# Side-chain choices in a minibinder against an excinuclease ABC C subunit domain protein

A phenylalanine on one of the target's helices sat at the middle of this site, with leucine, isoleucine and tryptophan neighbours and charged residues around the edge. The target was an excinuclease ABC C subunit domain protein from Cyanobacteriota, possibly a single domain of it, and the binder was a helical minibinder of 81 residues. Every structure here was predicted, and every effect came from a computed assessment of the interface, not from a measurement.

Target sequence: MPESIQQEAQAIVDSLAFIPFQDCIALSKEFRELPMSAGIYAVKHRTLGILYIGKTRTLRDRFRSGHKALLWAFIEELKVTDIRIAFYQLDFIQWIQLSSELESLIIQAINPPYNVRIPARD

Starting binder sequence: QPSMEVVLFLFIADQLPNPEVAKALEELKKTLREILKEGEKLGNPKKGIEIAFDVAEDYKKYIVENLGITDDSLDEYYKSR

Here is the predicted structure of the unmutated complex.
Amino acid sequence: MPESIQQEAQAIVDSLAFIPFQDCIALSKEFRELPMSAGIYAVKHRTLGILYIGKTRTLRDRFRSGHKALLWAFIEELKVTDIRIAFYQLDFIQWIQLSSELESLIIQAINPPYNVRIPARD
Amino acid sequence: QPSMEVVLFLFIADQLPNPEVAKALEELKKTLREILKEGEKLGNPKKGIEIAFDVAEDYKKYIVENLGITDDSLDEYYKSR
């Protein structure tokens, strides 16, 4: 049992990182494999690792509309087949009470490149 | 048209061995980078992202209408990968 929010955040980091890429959800128009629940999600690249970490009230809805991480992946010439979505579901209590701090801790731990955009040609 | 369908189309089209498509998408990527950078500079990154998706949709339309690439052909290409 995690005894602190830091321990819970690390468990989520491990879960997102250890899901094999082949088990993550491929990009599609409808994202039917994503649940309607709240969660923390990662945009993962096959070899570069986690590109973006975010949270959402509804996992499926987050990816129906465009996502800036996918736009940056396109600009940076990554292949569509090398990008998949991993997620960790949060129940209602976790979402309300913990999600913002969990997201912040997870972003700090992973430091994904697209959460803090770095201009390639400034 | 939903923004995800536009992004997915362009993403898949970028993998085609078609020099006219490649040229159009190279121009698009340069333009999108400039739009997103300008949005950040002006303190309105959300508007920059909105404009970027509008421009991306225009390029998809150009590729479909003028370069003979269809949504169905790209969907079939993607499913085979």

Each trial mutated the best binder so far, called the reference, and was compared with it.

## 1. Met4 to Tyr, Leu10 to Met, Lys29 to Ile

Changing Met4 to Tyr, Leu10 to Met and Lys29 to Ile made predicted affinity far lower. Binder Met4 had rested on target Phe31 and Leu70, and binder Leu10 on the central phenylalanine, Phe74. Binder Lys29 had lain across target Phe74 and Ile75 and formed a salt bridge with Glu77, which isoleucine cannot do. The variant could not be placed reliably on the target, and no single mutation could be blamed.

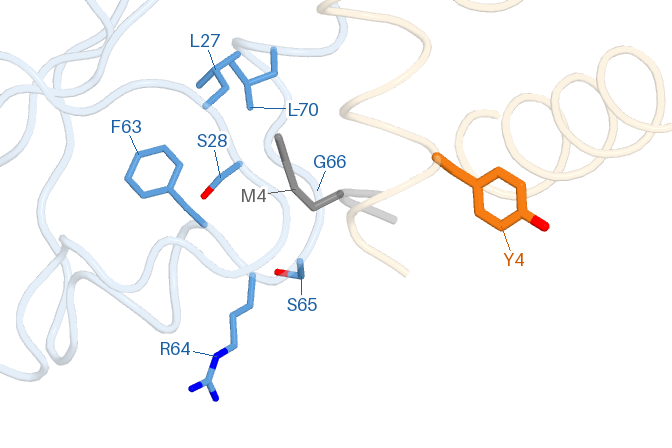
Met4 to Tyr, laid onto the earlier design's pose near target Phe63, Arg64 and Leu70, with the old side chain gray, the new one orange and target residues blue. These views use one predicted model apiece and draw its polar contacts as dashes; a bond that most other predictions lack is treated as absent in the text.

## 2. Ile49 to Tyr

Ile49 to Tyr was predicted to stabilize the complex, and the variant became the reference. From the binder's third helix, isoleucine had reached only target Lys68. Tyrosine also lay against target Leu71 and Trp72 and hydrogen bonded to Trp72 and the backbone of Arg117, while binder Glu40 met target Ile118. The larger ring probably helped by covering surface beyond the reach of isoleucine.

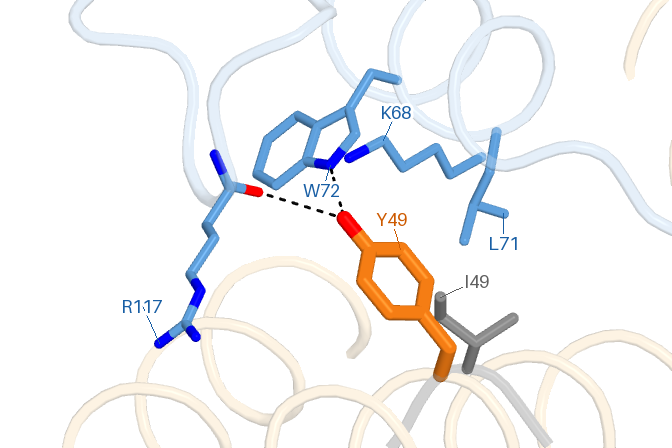
Ile49 to Tyr, with target Lys68, Leu71, Trp72 and Arg117.

## 3. Asp75 to Trp

Predicted affinity stayed about the same with Asp75 to Trp, which was not kept. This fourth-helix position traded a salt bridge with target Lys29 for packing against that lysine and its neighbour Ser28. Binder Leu8, Phe11 and Gln15 lost some contact, so gains and losses may have cancelled.

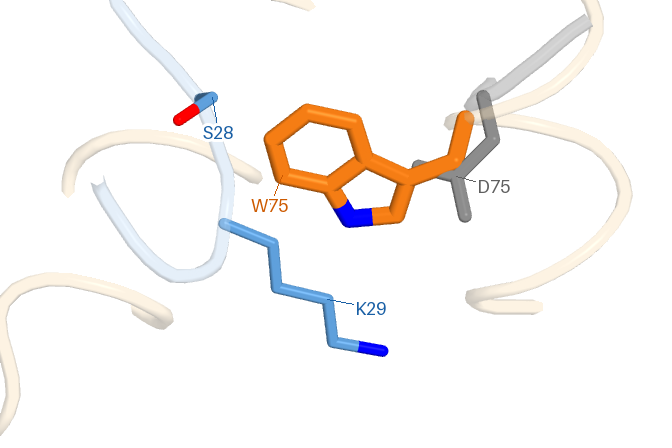
Asp75 to Trp, beside target Ser28 and Lys29.

## 4. Phe11 to Glu

With Phe11 to Glu, the design was expected to be a much weaker binder. The ring had projected from the first helix into a largely hydrophobic target patch that included Leu27, Ala73, Phe74, Val80 and Ile83. Glutamate touched only Phe74 and Val80 there, and binder Ile12 and Gln15 lost contacts too. Burying a charge probably cost far more than its new hydrogen bond to the target Phe74 backbone could repay.

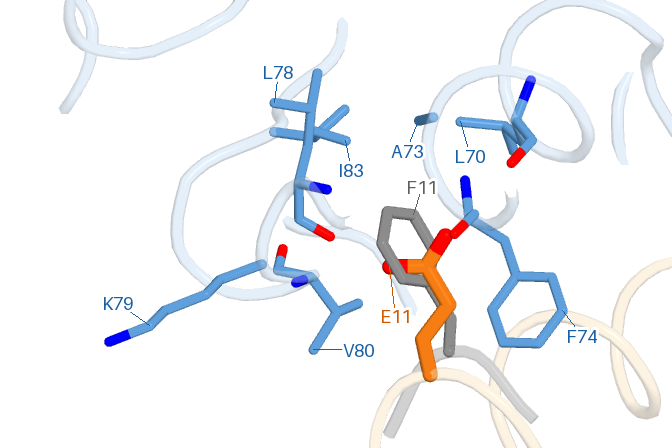
Phe11 to Glu, among target Ala73, Phe74, Val80 and Ile83.

## 5. Gln15 to Arg

Gln15 to Arg was predicted to destabilize the complex. The first-helix glutamine had hydrogen bonded to the backbone of target Val80 and Thr81. Arginine gave up those bonds and put its positive charge near target Lys79, and both changes plausibly contributed.

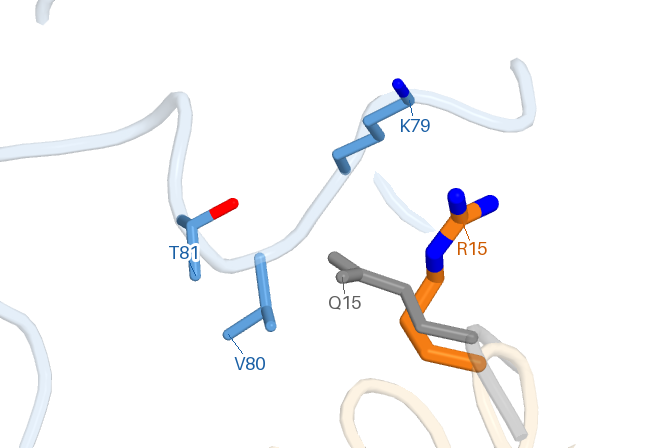
Gln15 to Arg, with target Lys79, Val80 and Thr81.

## 6. Glu5 to Ser, Ile12 to Leu, Phe53 to Arg

Together, Glu5 to Ser, Ile12 to Leu and Phe53 to Arg gave much lower predicted affinity. The binder shifted on the target. Position 5 left target Lys29 and only grazed Arg64 through Gly66, while position 12 stayed on target Val80. Binder Phe53 had covered target Gly66 and Leu71, but arginine found no stable partner. Losing that nonpolar cover was a plausible cause, though it was not tested alone.

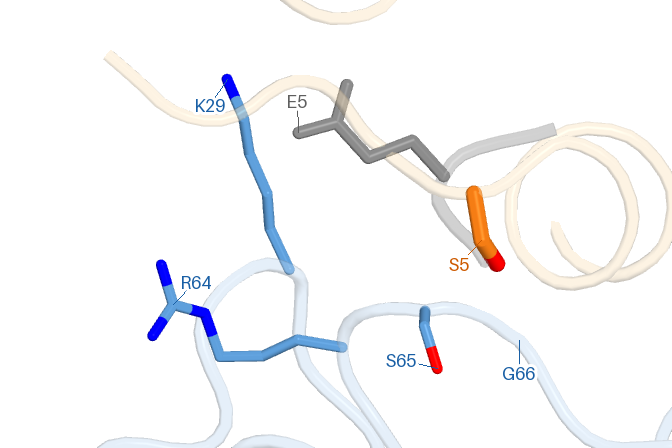
Glu5 to Ser, near target Lys29, Arg64, Ser65 and Gly66.

## 7. Phe11 to Leu

Predicted affinity was higher with Phe11 to Leu, which joined Tyr49 in the reference. Leucine held on to target Ala73, Phe74 and Val80 but touched less of the patch than the ring had, so contact coverage did not explain the gain. Binder Lys29 regained its salt bridge with target Glu77, although that had also happened with Glu11. Leucine may simply have fitted more comfortably while remaining hydrophobic.

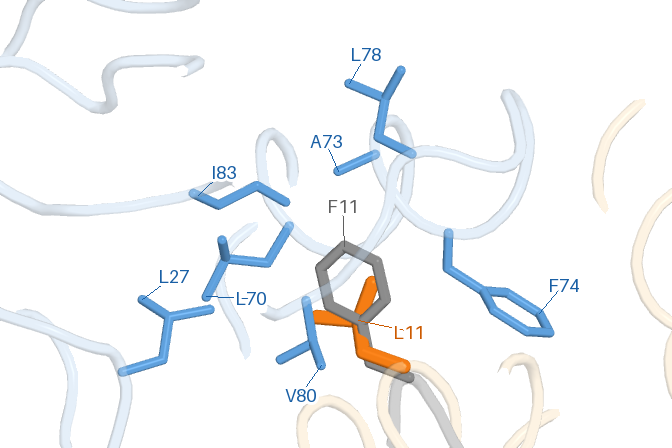
Phe11 to Leu, among target Leu27, Ala73, Phe74, Val80 and Ile83.

## 8. Val7 to Ile

Val7 to Ile left predicted affinity essentially unchanged, and valine stayed. Either side chain rested on target Leu70 from the first helix, and the extra carbon found no new partner.

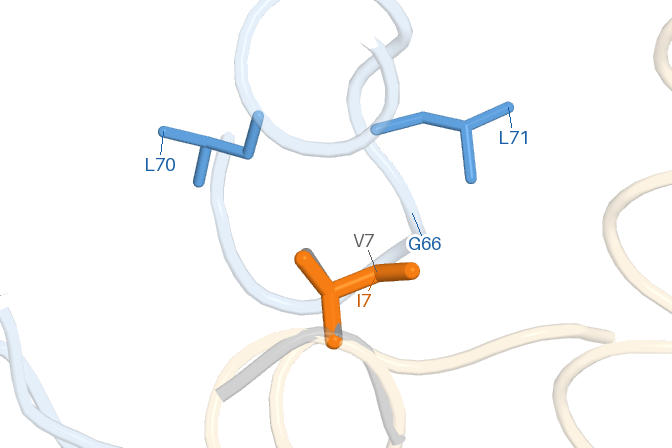
Val7 to Ile, with target Gly66, Leu70 and Leu71.

## 9. Arg33 to Ile, Phe53 to Asp, Tyr78 to Met

The variant combining Arg33 to Ile, Phe53 to Asp and Tyr78 to Met was expected to be a weaker binder. Position 33 kept target Ile75 but lost Trp72, and the aspartate scarcely reached target Gly66 and Leu71. Methionine could not reproduce the hydrogen bond from binder Tyr78 to the target Leu27 backbone. These losses apparently outweighed gains elsewhere, including a salt bridge from binder Asp71 to target Lys29.

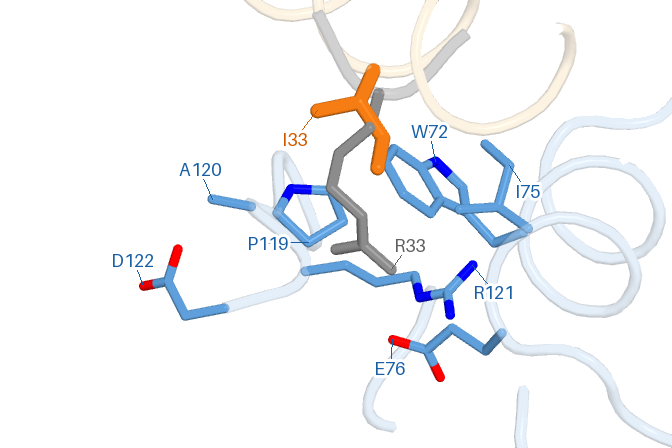
Arg33 to Ile, near target Trp72, Ile75 and Glu76.

## 10. Leu10 to Val

Leu10 to Val was predicted to leave the complex about as stable, and it was not carried forward. The shorter side chain still reached target Phe74, which seemed to be enough here, even though a backbone hydrogen bond between binder Pro2 and target Gly66 disappeared.

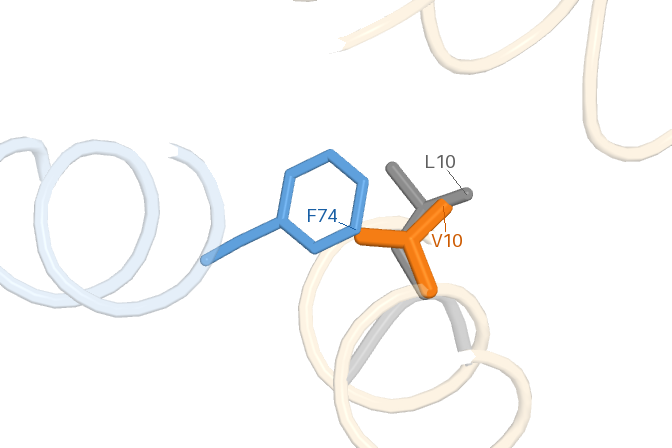
Leu10 to Val, beside target Phe74.

## 11. Leu11 to Tyr, Lys29 to Asn, Phe53 to Gln

Leu11 to Tyr, Lys29 to Asn and Phe53 to Gln were jointly predicted to destabilize the complex severely. No dependable binding arrangement emerged, so only the old contacts offered clues. Tyrosine would bring bulk and a hydroxyl to target Ala73, Phe74 and Val80, asparagine could not form the salt bridge with target Glu77, and glutamine would put a polar group by target Leu71. Their separate effects remained unknown.

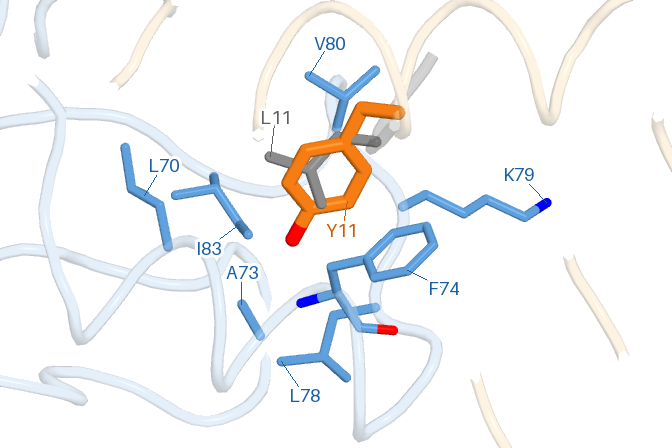
Leu11 to Tyr, with target Ala73, Phe74, Val80 and Ile83.

## 12. Tyr49 to Trp

With Tyr49 to Trp, the design was expected to bind about equally well, so tyrosine remained. Tryptophan kept the packing against target Lys68, Leu71 and Trp72 without the hydrogen bonds to Trp72 and Arg117. Aromatic coverage may therefore have mattered more than the hydroxyl, although new contacts from binder Leu32, Arg33 and Phe53 could have compensated.

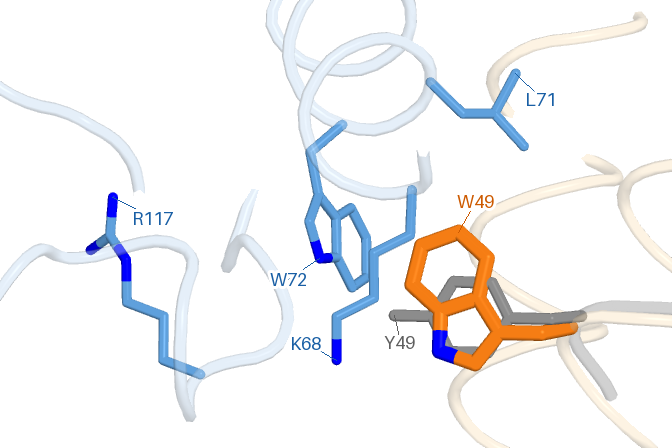
Tyr49 to Trp, among target Lys68, Leu71, Trp72 and Arg117.

## 13. Leu11 to Val

Leu11 to Val lowered predicted affinity sharply. Valine still touched target Phe74 and Val80 but no longer Ala73, and binder Gln15 and Tyr49 lost their hydrogen bonds to the target backbone. Being hydrophobic was apparently not enough. Valine was probably too short for this patch, and its branching next to the backbone also suits a helix less well.

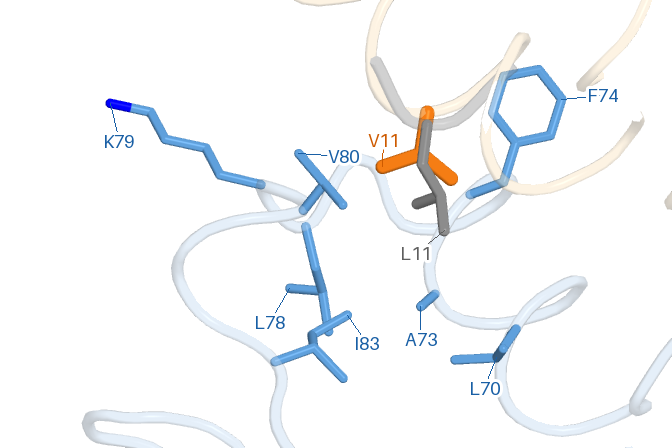
Leu11 to Val, near target Ala73, Phe74 and Val80.

## 14. Asp14 to Asn

Asp14 to Asn made no appreciable difference to predicted affinity, and the reference stood. The first-helix side chain remained against target Phe74 and added a hydrogen bond to its backbone. Such a bond may gain little when it merely replaces one to water.

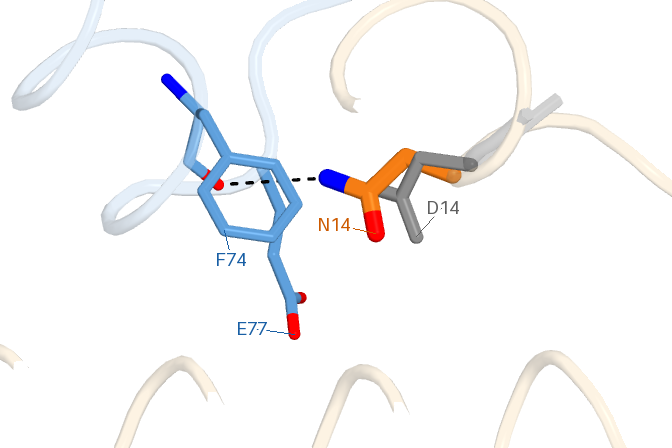
Asp14 to Asn, with target Phe74 and Glu77.

## 15. Ile12 to Leu, Leu25 to Asp, Arg33 to Gln

Combining Ile12 to Leu, Leu25 to Asp and Arg33 to Gln was expected to give a far weaker binder. Position 12 stayed on target Val80. On the second helix, position 25 now set a carboxylate against target Phe74, and position 33 lost target Trp72. Hydrogen bonds from binder Gln15, Tyr49 and Tyr78 to the target backbone also vanished. The charge against the ring was a reasonable suspect, but no variant isolated it.

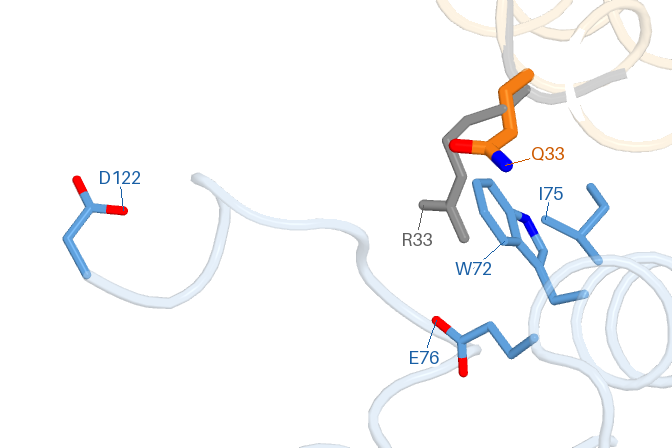
Arg33 to Gln, beside target Trp72, Ile75, Glu76 and Asp122.

## 16. Glu5 to Asn, Lys29 to Arg, Arg81 to Gln

Changing Glu5 to Asn, Lys29 to Arg and Arg81 to Gln made predicted affinity higher, and all three entered the reference. In the binder's opening loop, position 5 left target Lys29 to hydrogen bond with the backbone of target Phe63 and Arg64. Binder Pro2 moved from target Gly66 to Lys29 and Glu30, and binder Met4 lost contacts.

Binder Arg29 still lay along target Phe74, Ile75 and Glu77, with a hydrogen bond to the Phe74 backbone in place of the salt bridge. Binder position 81 only brushed target Thr81 before and after. The new backbone bonds may have helped, but the gain belonged to the set.

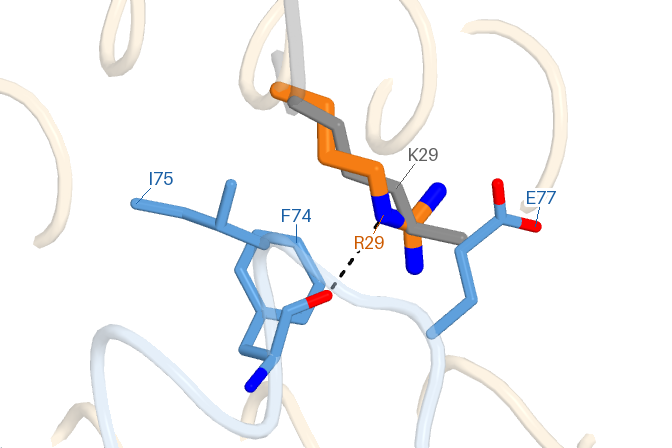
Binder Lys29 to Arg, with target Phe74, Ile75 and Glu77.

## 17. Ser3 to His

Ser3 to His was predicted neither to stabilize nor to destabilize the complex appreciably, and serine stayed. Both loop residues merely skimmed target Lys29. That lysine gained a contact with binder Met4 and lost its hydrogen bond to the binder Pro2 backbone, apparently an even exchange.

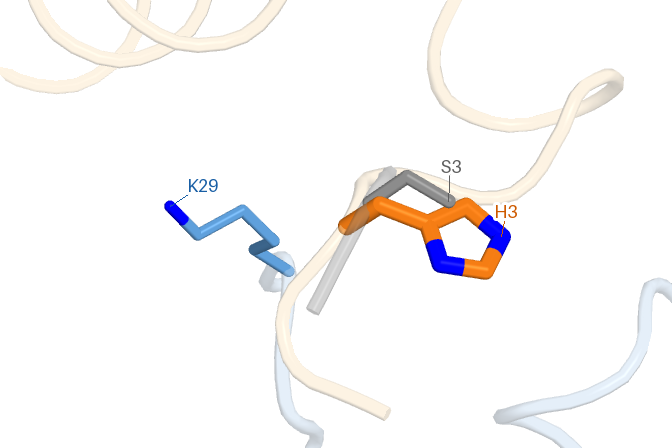
Ser3 to His, near target Lys29.

## What the predictions favored

The best design overall was that of trial 16, expected to be a far stronger binder than the start. It carried Glu5 to Asn, Phe11 to Leu, Lys29 to Arg, Ile49 to Tyr and Arg81 to Gln.

Final binder sequence: QPSMNVVLFLLIADQLPNPEVAKALEELRKTLREILKEGEKLGNPKKGYEIAFDVAEDYKKYIVENLGITDDSLDEYYKSQ

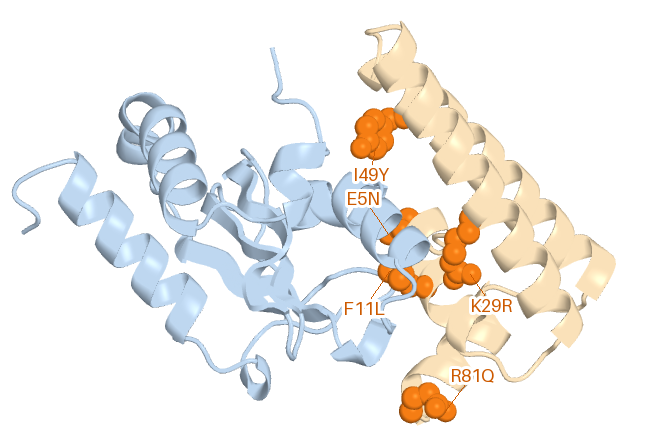
The whole final complex, with the target pale blue, the binder pale orange and side chains that differ from the start as orange spheres.

The predictions favored a hydrophobic collar around target Phe74, supplied by binder Leu10, Leu11, Leu25, Leu28 and Leu32. Position 11 was particularly selective: leucine outranked phenylalanine, while valine and glutamate gave much lower predicted affinity. Binder position 49 favored a large aromatic, tyrosine or tryptophan, against target Lys68, Leu71 and Trp72.

Around this core, the preferred design used polar side chains that reached the target backbone, namely binder Asn5, Gln15, Arg29 and Tyr78, though only Gln15 was tested alone. Combined mutations also suggested keeping binder Phe53 and long side chains at positions 29 and 33. Binder positions 3, 7, 10, 14 and 75 tolerated the single substitutions tried. The predictions argued against charges on the hydrophobic patch, an undersized side chain at binder position 11, and a positive charge in place of the glutamine beside target Lys79.